Student: The target is a universal stress protein from an unclassified Haladaptatus, possibly just one domain: MRILVAIDSSECSFTALSYALDLYEMGGVELDVVHVTDFKTDATEALVAKAREMLADAGIDTEPEVVTNLGLDTPKASVRVGQRIVELATERGADQIVVGRHGETGMLEKIILGSTSETVVKGAEIPVTVIPA

The starting nanobody, numbered sequentially, is: QVQLVESGGGLVQPGRSLRLSCAASGYDISNYVMAWYRQAPGKQRELVASIFGDGSAFYADSVKGRFTISRDNGKNTVYLQMNSLKPEDTAVYYCNVLDDDYWGQGTQVTVSS

Predicted structure:
Amino acid sequence: MRILVAIDSSECSFTALSYALDLYEMGGVELDVVHVTDFKTDATEALVAKAREMLADAGIDTEPEVVTNLGLDTPKASVRVGQRIVELATERGADQIVVGRHGETGMLEKIILGSTSETVVKGAEIPVTVIPA
Amino acid sequence: QVQLVESGGGLVQPGRSLRLSCAASGYDISNYVMAWYRQAPGKQRELVASIFGDGSAFYADSVKGRFTISRDNGKNTVYLQMNSLKPEDTAVYYCNVLDDDYWGQGTQVTVSS
């Protein structure tokens, strides 16, 4: 079983990585950990380093991948990112996508699915696991 | 509406310390990786420090060992303790969610002899 895990600056995406690591520990799982973004930034290094640390703590020597989304035709970055995650899952023969819920700003609002995660859920033809915080 | 309000900046001599605060409203910082950035005149904004929910932190090489990022989720506030300040630390300091496009006014830190 191949699981694609997408991480970003939300805490729930790192909870999602932890969930996928629990599945890996049960055996028979291969993990692809990705950060999908329009452009690499200083933040990219911090996110990748954190994911690498979590993988290393689980005994996994695989590097998290940074994938840039170069599409300019879609107006929202989160939609472009979500679409690219779905494309990657197909390209790599993933059996499941794992993402965080990505709560909206303002804790007093009802819990909703973030724009990236919504795009993944709507676009994927394989199981999508959405992890809350 | 999201608001991030930075404070605690000022004019200080080299070698001194400052503590910056960032109070968030409309925004639950416990859900995000939080960060401090800075922008010196004529330079691009750069990441200074970031803090994850488990308390782990990452620092730019230029501030490692001198600066400490922390958070108090109960007060919805992020802090930056800046020790052994150098003239090179002179900048406007901003807090934000890591890799987000929102920018407030920031707080000016000036280190001058």

Tutor: All structures and binding effects here come from prediction, not laboratory measurement.

Student: What does F52L+D99Y do to the nanobody?

Tutor: Phe52 in CDR2 rests against target Phe14 and Lys50, while Asp99 in CDR3 hydrogen-bonds to target Thr41 and touches Ala43. The variant comes out far behind in the prediction. No reliable pose emerges, and either replacement could be responsible.

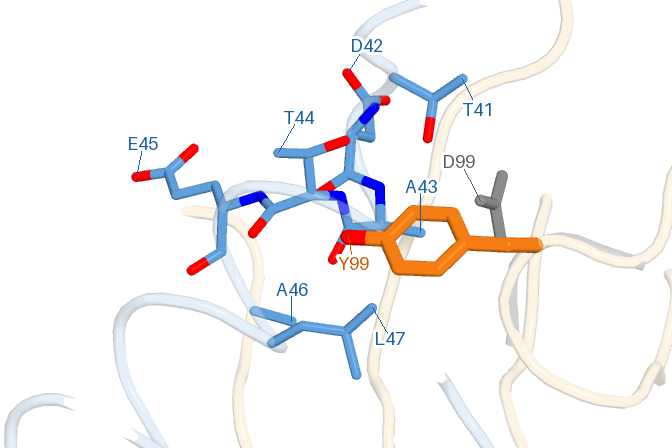
D99Y overlaid on the parent pose near Thr41 and Ala43, with the old side chain gray, the new orange and target residues blue. Each close-up shows one of several predicted models, with close polar atoms joined by dashes; the text follows the consensus of the predictions, so the two can differ.

Student: And G53L+F58V?

Tutor: In CDR2, Gly53's backbone hydrogen-bonds to target Glu11, and Phe58 covers target Ala46 and Ala49. The pair is predicted to diminish binding sharply, leaving the placement uncertain. Valine may be too short to cover those alanines, though its effect isn't isolated.

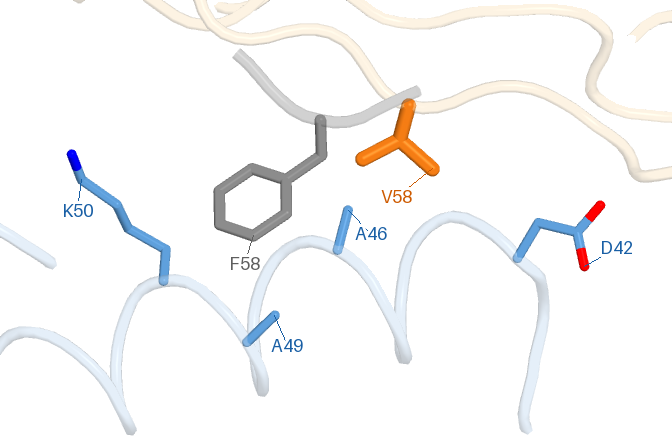
F58V beside target Ala46 and Ala49.

Student: What about Y32W?

Tutor: Tyr32 in CDR1 hydrogen-bonds to the backbone of target Gly103. This replacement is expected to enhance affinity and enters the parent sequence. Tryptophan lies against target Ser9, Ser10 and His102, so its broader ring probably repays the lost bond.

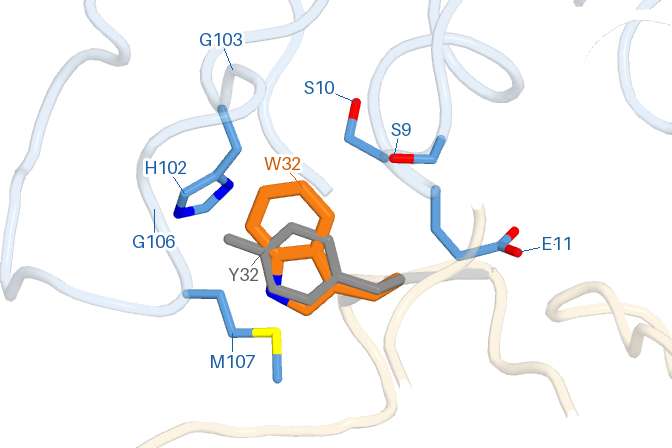
Y32W among target Ser9, Ser10, His102 and Gly103.

Student: How does S50P+F52I+S56N fare?

Tutor: In CDR2, Ser50 grazes target Ala46, Phe52 contacts target Phe14, Leu47 and Lys50, and Ser56 hydrogen-bonds to that lysine. The variant is far inferior by the score, with no dependable pose. Proline could distort the backbone, or isoleucine could fill the ring's space poorly.

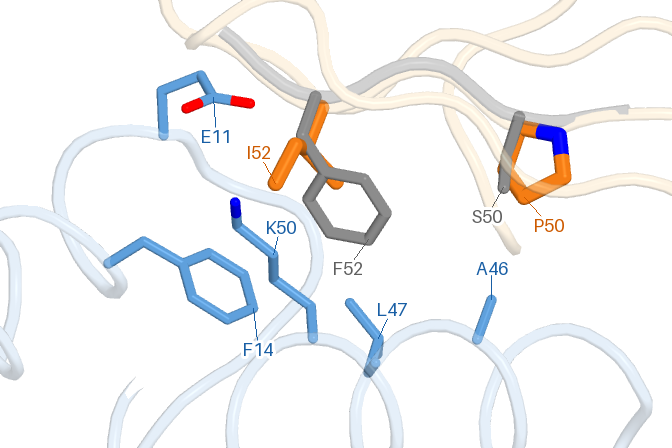
F52I+S50P overlaid on the parent pose near target Phe14, Ala46 and Lys50.

Student: What happens with F52Y+F58I+V97Y?

Tutor: Phe52 has the same three partners, Phe58 touches target Ala49, and Val97 in CDR3 brushes target Ser9 and Met107. Predicted binding is greatly diminished. With three changes and no trustworthy complex, the cause stays open.

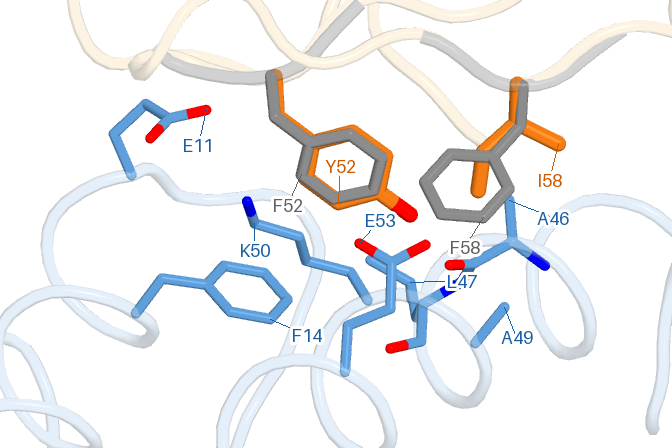
F52Y+F58I overlaid on the parent pose near target Phe14, Ala49 and Lys50.

Student: And N31R+G53L?

Tutor: Asn31 in CDR1 and Gly53 both hydrogen-bond to target Glu11 through their backbones. This variant comes out behind in the prediction. Both bonds survive, Arg31 adds a salt bridge to target Glu109, and Leu53 leans on Glu11, so the contacts don't explain the setback.

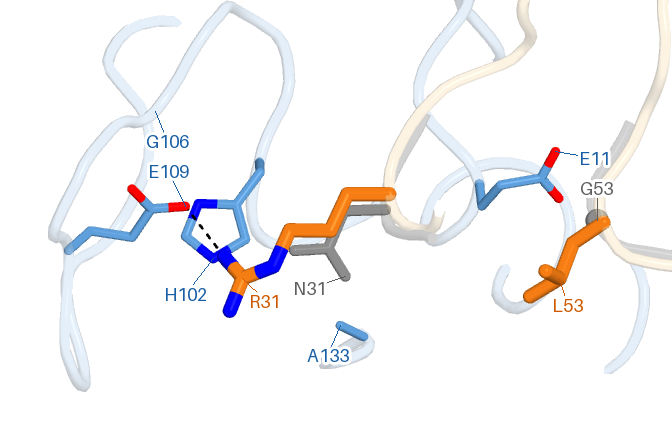
N31R+G53L near target Glu11 and Glu109.

Student: What does D54Q do?

Tutor: Asp54 in CDR2 forms a salt bridge with target Lys50. The replacement is expected to reduce affinity severely, and the pose becomes uncertain. Glutamine is neutral and longer, which suggests that aspartate's charge, short reach or both matter.

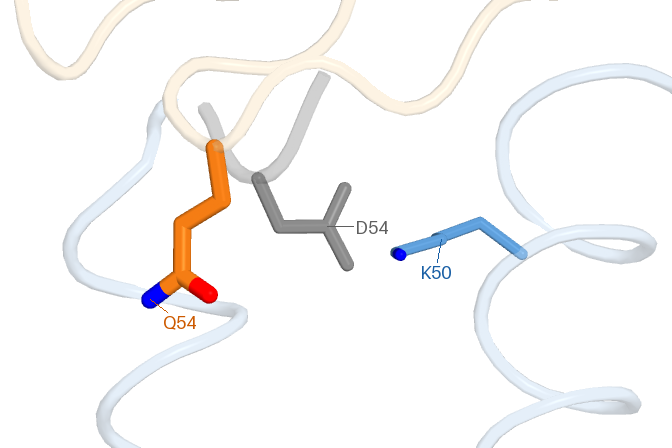
D54Q overlaid on the parent pose beside target Lys50.

Student: How about F58M+L98K?

Tutor: Phe58 touches target Ala49. Leu98 in CDR3 nestles against target Ala43 and Leu47, with its backbone bonded to Ser9. By the score, the variant is much inferior. It has no convincing pose, perhaps because lysine brings charge into a nonpolar patch, though methionine also removes a ring.

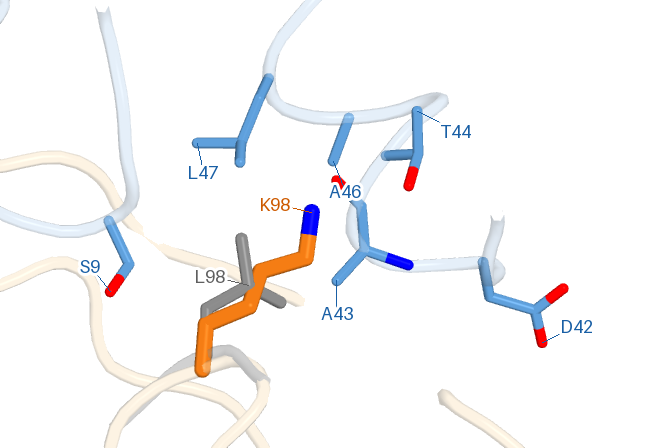
L98K overlaid on the parent pose near target Ser9, Ala43 and Leu47.

Student: And S30H+F52Y?

Tutor: Ser30 in CDR1 only skims target Glu11, while Phe52 sits against target Phe14, Leu47 and Lys50. The pair is predicted to diminish binding heavily, with no settled placement. Tyrosine's hydroxyl may not fit this largely nonpolar site, but the histidine could also contribute.

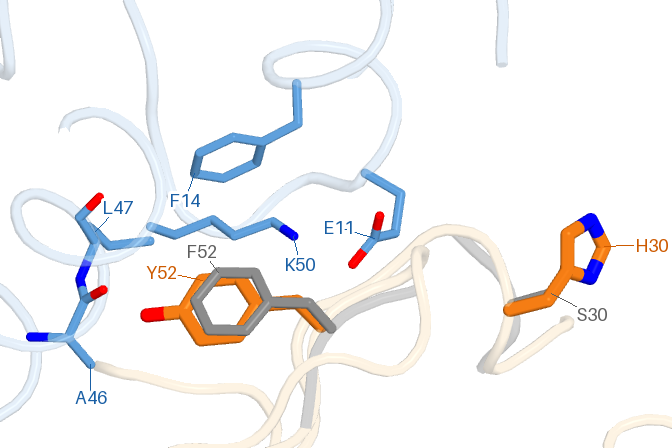
F52Y+S30H overlaid on the parent pose near target Glu11, Phe14 and Lys50.

Student: What comes of D54E+D99N?

Tutor: Asp54 pairs with target Lys50, and Asp99 bonds to target Thr41 beside Ala43. The variant falls far behind in the prediction and lacks a reliable pose. Both replacements are conservative, so exact length at 54 or charge at 99 may matter.

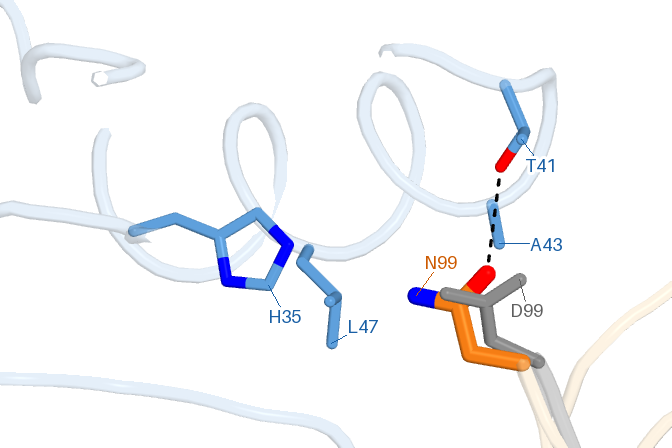
D99N near target Thr41 and Ala43.

Student: What about S50E+F52W?

Tutor: Ser50 lightly touches target Ala46, and Phe52 meets target Phe14, Leu47 and Lys50. Expected affinity is greatly reduced, and the docking is doubtful. Both side chains grow, so crowding is plausible.

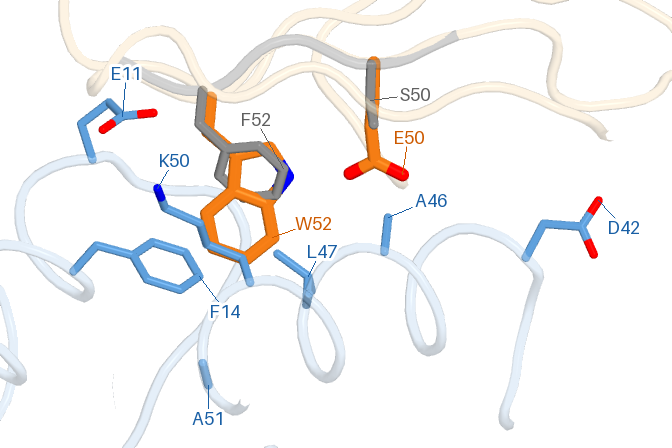
F52W+S50E overlaid on the parent pose near target Phe14, Ala46 and Lys50.

Student: And W32D?

Tutor: Trp32 lies against target Ser9, Ser10 and His102. This variant is far inferior by the score, without a credible pose. A small, charged aspartate presumably cannot supply the surface that tyrosine or tryptophan offers.

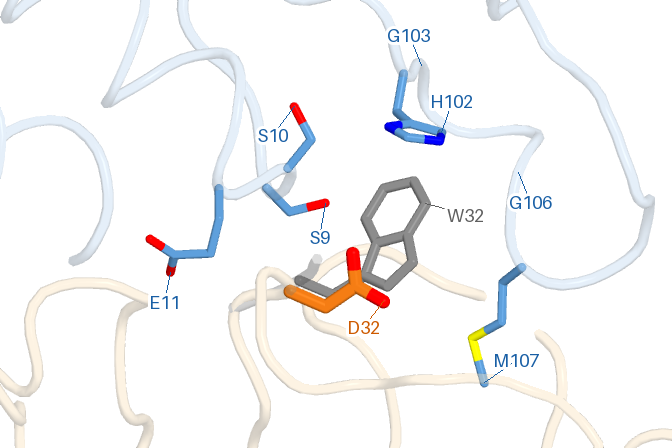
W32D overlaid on the parent pose near target Ser9, Ser10 and His102.

Student: How does Y27L+F58Y do?

Tutor: Tyr27 in CDR1 contacts target Met107, and Phe58 contacts target Ala49. The pair is predicted to boost binding and joins the parent sequence. Leu27 has no lasting contact, but Tyr58 covers target Glu45, Ala46 and Ala49 and hydrogen-bonds to Glu45. Binder Asp100 also gains a bond to target Thr105. Keeping the ring while adding a hydroxyl plausibly helps, although neither replacement is tested alone.

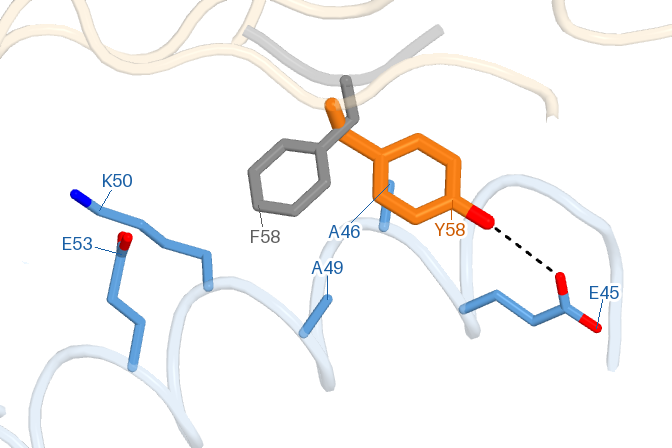
F58Y beside target Glu45, Ala46 and Ala49.

Student: What does L27Y+D54T+L98Y do?

Tutor: Leu27 makes no persistent contact, Asp54 pairs with target Lys50, and Leu98 touches target Ala43 and Leu47 while bonding to Ser9. The prediction puts this variant far behind, with its placement unresolved. Tyr27 was tolerated earlier, so the lost salt bridge or extra bulk at 98 seems likelier to blame.

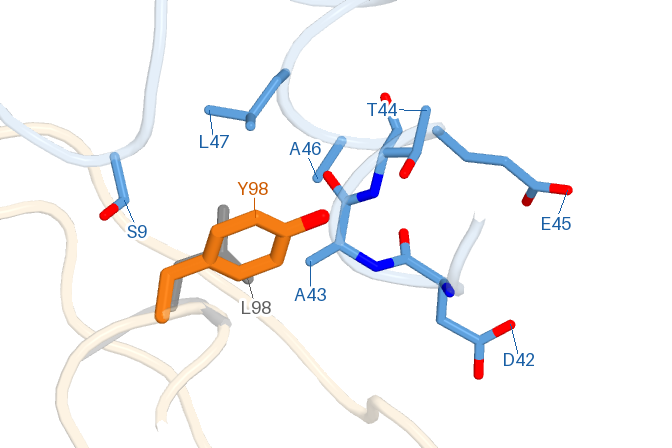
L98Y overlaid on the parent pose near target Ser9, Ala43 and Leu47.

Student: And G26N+F52R+L98D?

Tutor: Gly26 in CDR1 has no stable partner here. Phe52 contacts target Phe14 and Lys50, and Leu98 contacts target Ser9, Ala43 and Leu47. The combination is expected to reduce affinity drastically, and no firm pose appears. Putting charges at two hydrophobic contacts is a likely cause.

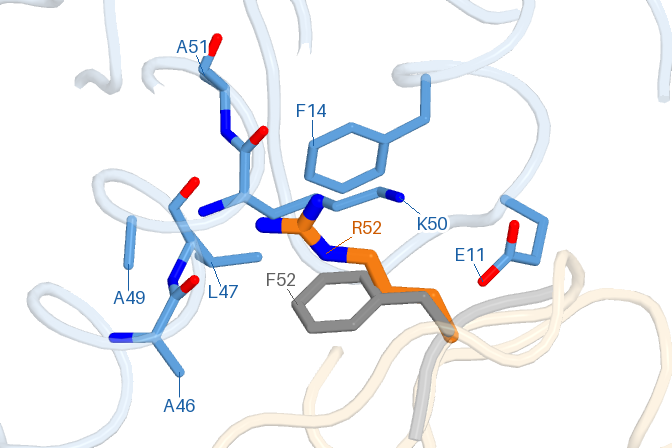
F52R overlaid on the parent pose near target Phe14, Leu47 and Lys50.

Student: What about N31D+S56Y+D100Y?

Tutor: Asn31 shares a backbone bond with target Glu11, Ser56 bonds to target Lys50, and Asp100 in CDR3 bonds to target Thr105. The variant is superior by the score and becomes the parent sequence. Asp31 keeps the backbone bond and adds a salt bridge to target Lys110, Tyr56 lies along target Lys50 and Glu53, and Tyr100 merely grazes target Ser9. Phe52 regains target Leu47, while binder Trp32, Val33 and Val97 lose touch with target Glu104, Phe14 and Thr105, respectively. The new charge pair and ring packing may outweigh those losses, but the credit can't be divided.

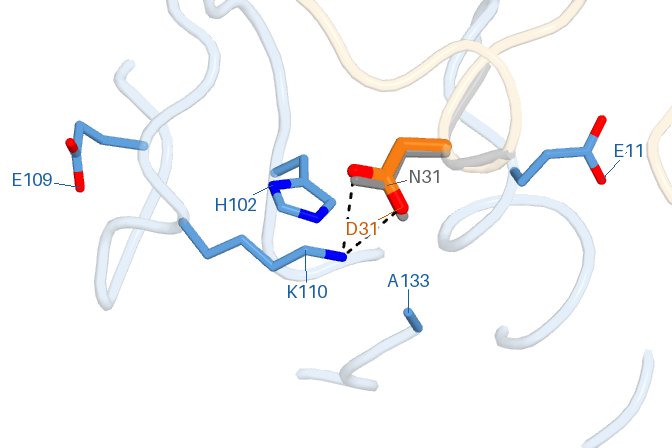
N31D near target Glu11 and Lys110.

Student: And D99Y alone?

Tutor: Asp99 still hydrogen-bonds to target Thr41 and touches Ala43. The replacement is predicted to diminish binding. Tyrosine bonds to target His35 and Thr44 and also contacts Ala43 and Leu47, but loses Thr41. That bond or aspartate's charge may be worth more than the added surface.

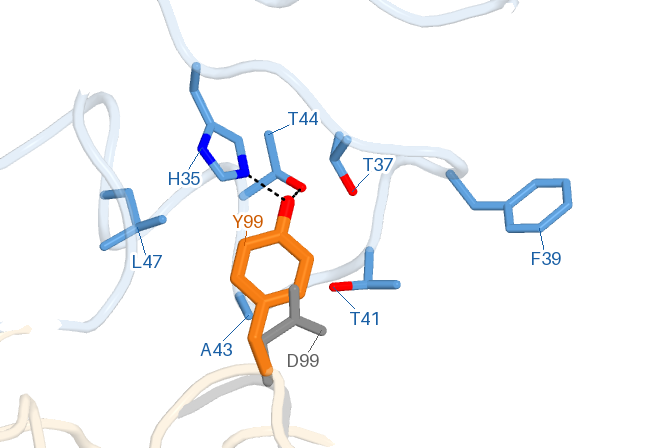
D99Y among target His35, Thr41, Ala43, Thr44 and Leu47.

Student: Which design is best overall?

Tutor: The one carrying Y27L+N31D+Y32W+S56Y+F58Y+D100Y comes out far ahead of the start, with a confidently predicted interface: QVQLVESGGGLVQPGRSLRLSCAASGLDISDWVMAWYRQAPGKQRELVASIFGDGYAYYADSVKGRFTISRDNGKNTVYLQMNSLKPEDTAVYYCNVLDYDYWGQGTQVTVSS

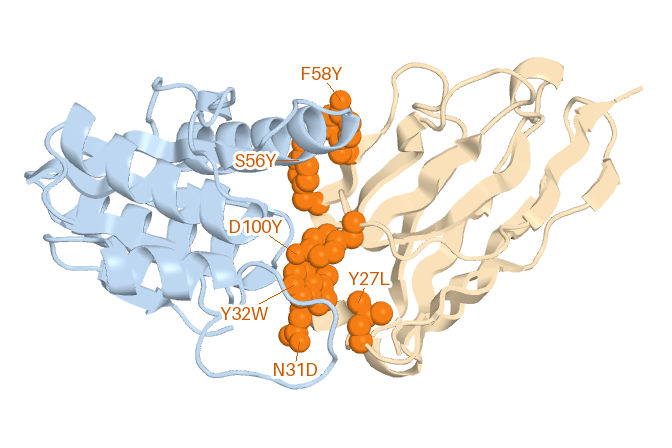
The final complex, with the target pale blue, the nanobody pale orange and the changed side chains as orange spheres.

Student: So what does this target want from a binder?

Tutor: The predictions favor a large aromatic at binder position 32, against target Ser9 and Ser10, and a short acid at 54, facing target Lys50. Single replacements support both, as they do aspartate over tyrosine at 99, beside target Thr41.

Evidence from combined replacements favors Phe52 against target Phe14, Leu47 and Lys50, and Leu98 against target Ala43 and Leu47. It also supports tyrosines at 56 and 58 along the target helix spanning Glu45 to Glu53, and Asp31 near target Lys110. Backbone bonds from binder residues 31, 33, 53 and 98 hold target Ser9 and Glu11, while the nanobody's framework Leu47 holds target Asp42.

The predictions argue against replacing Phe52, Asp54 or Leu98, removing the ring at 32 or 58, or assuming that more contacts make a better design.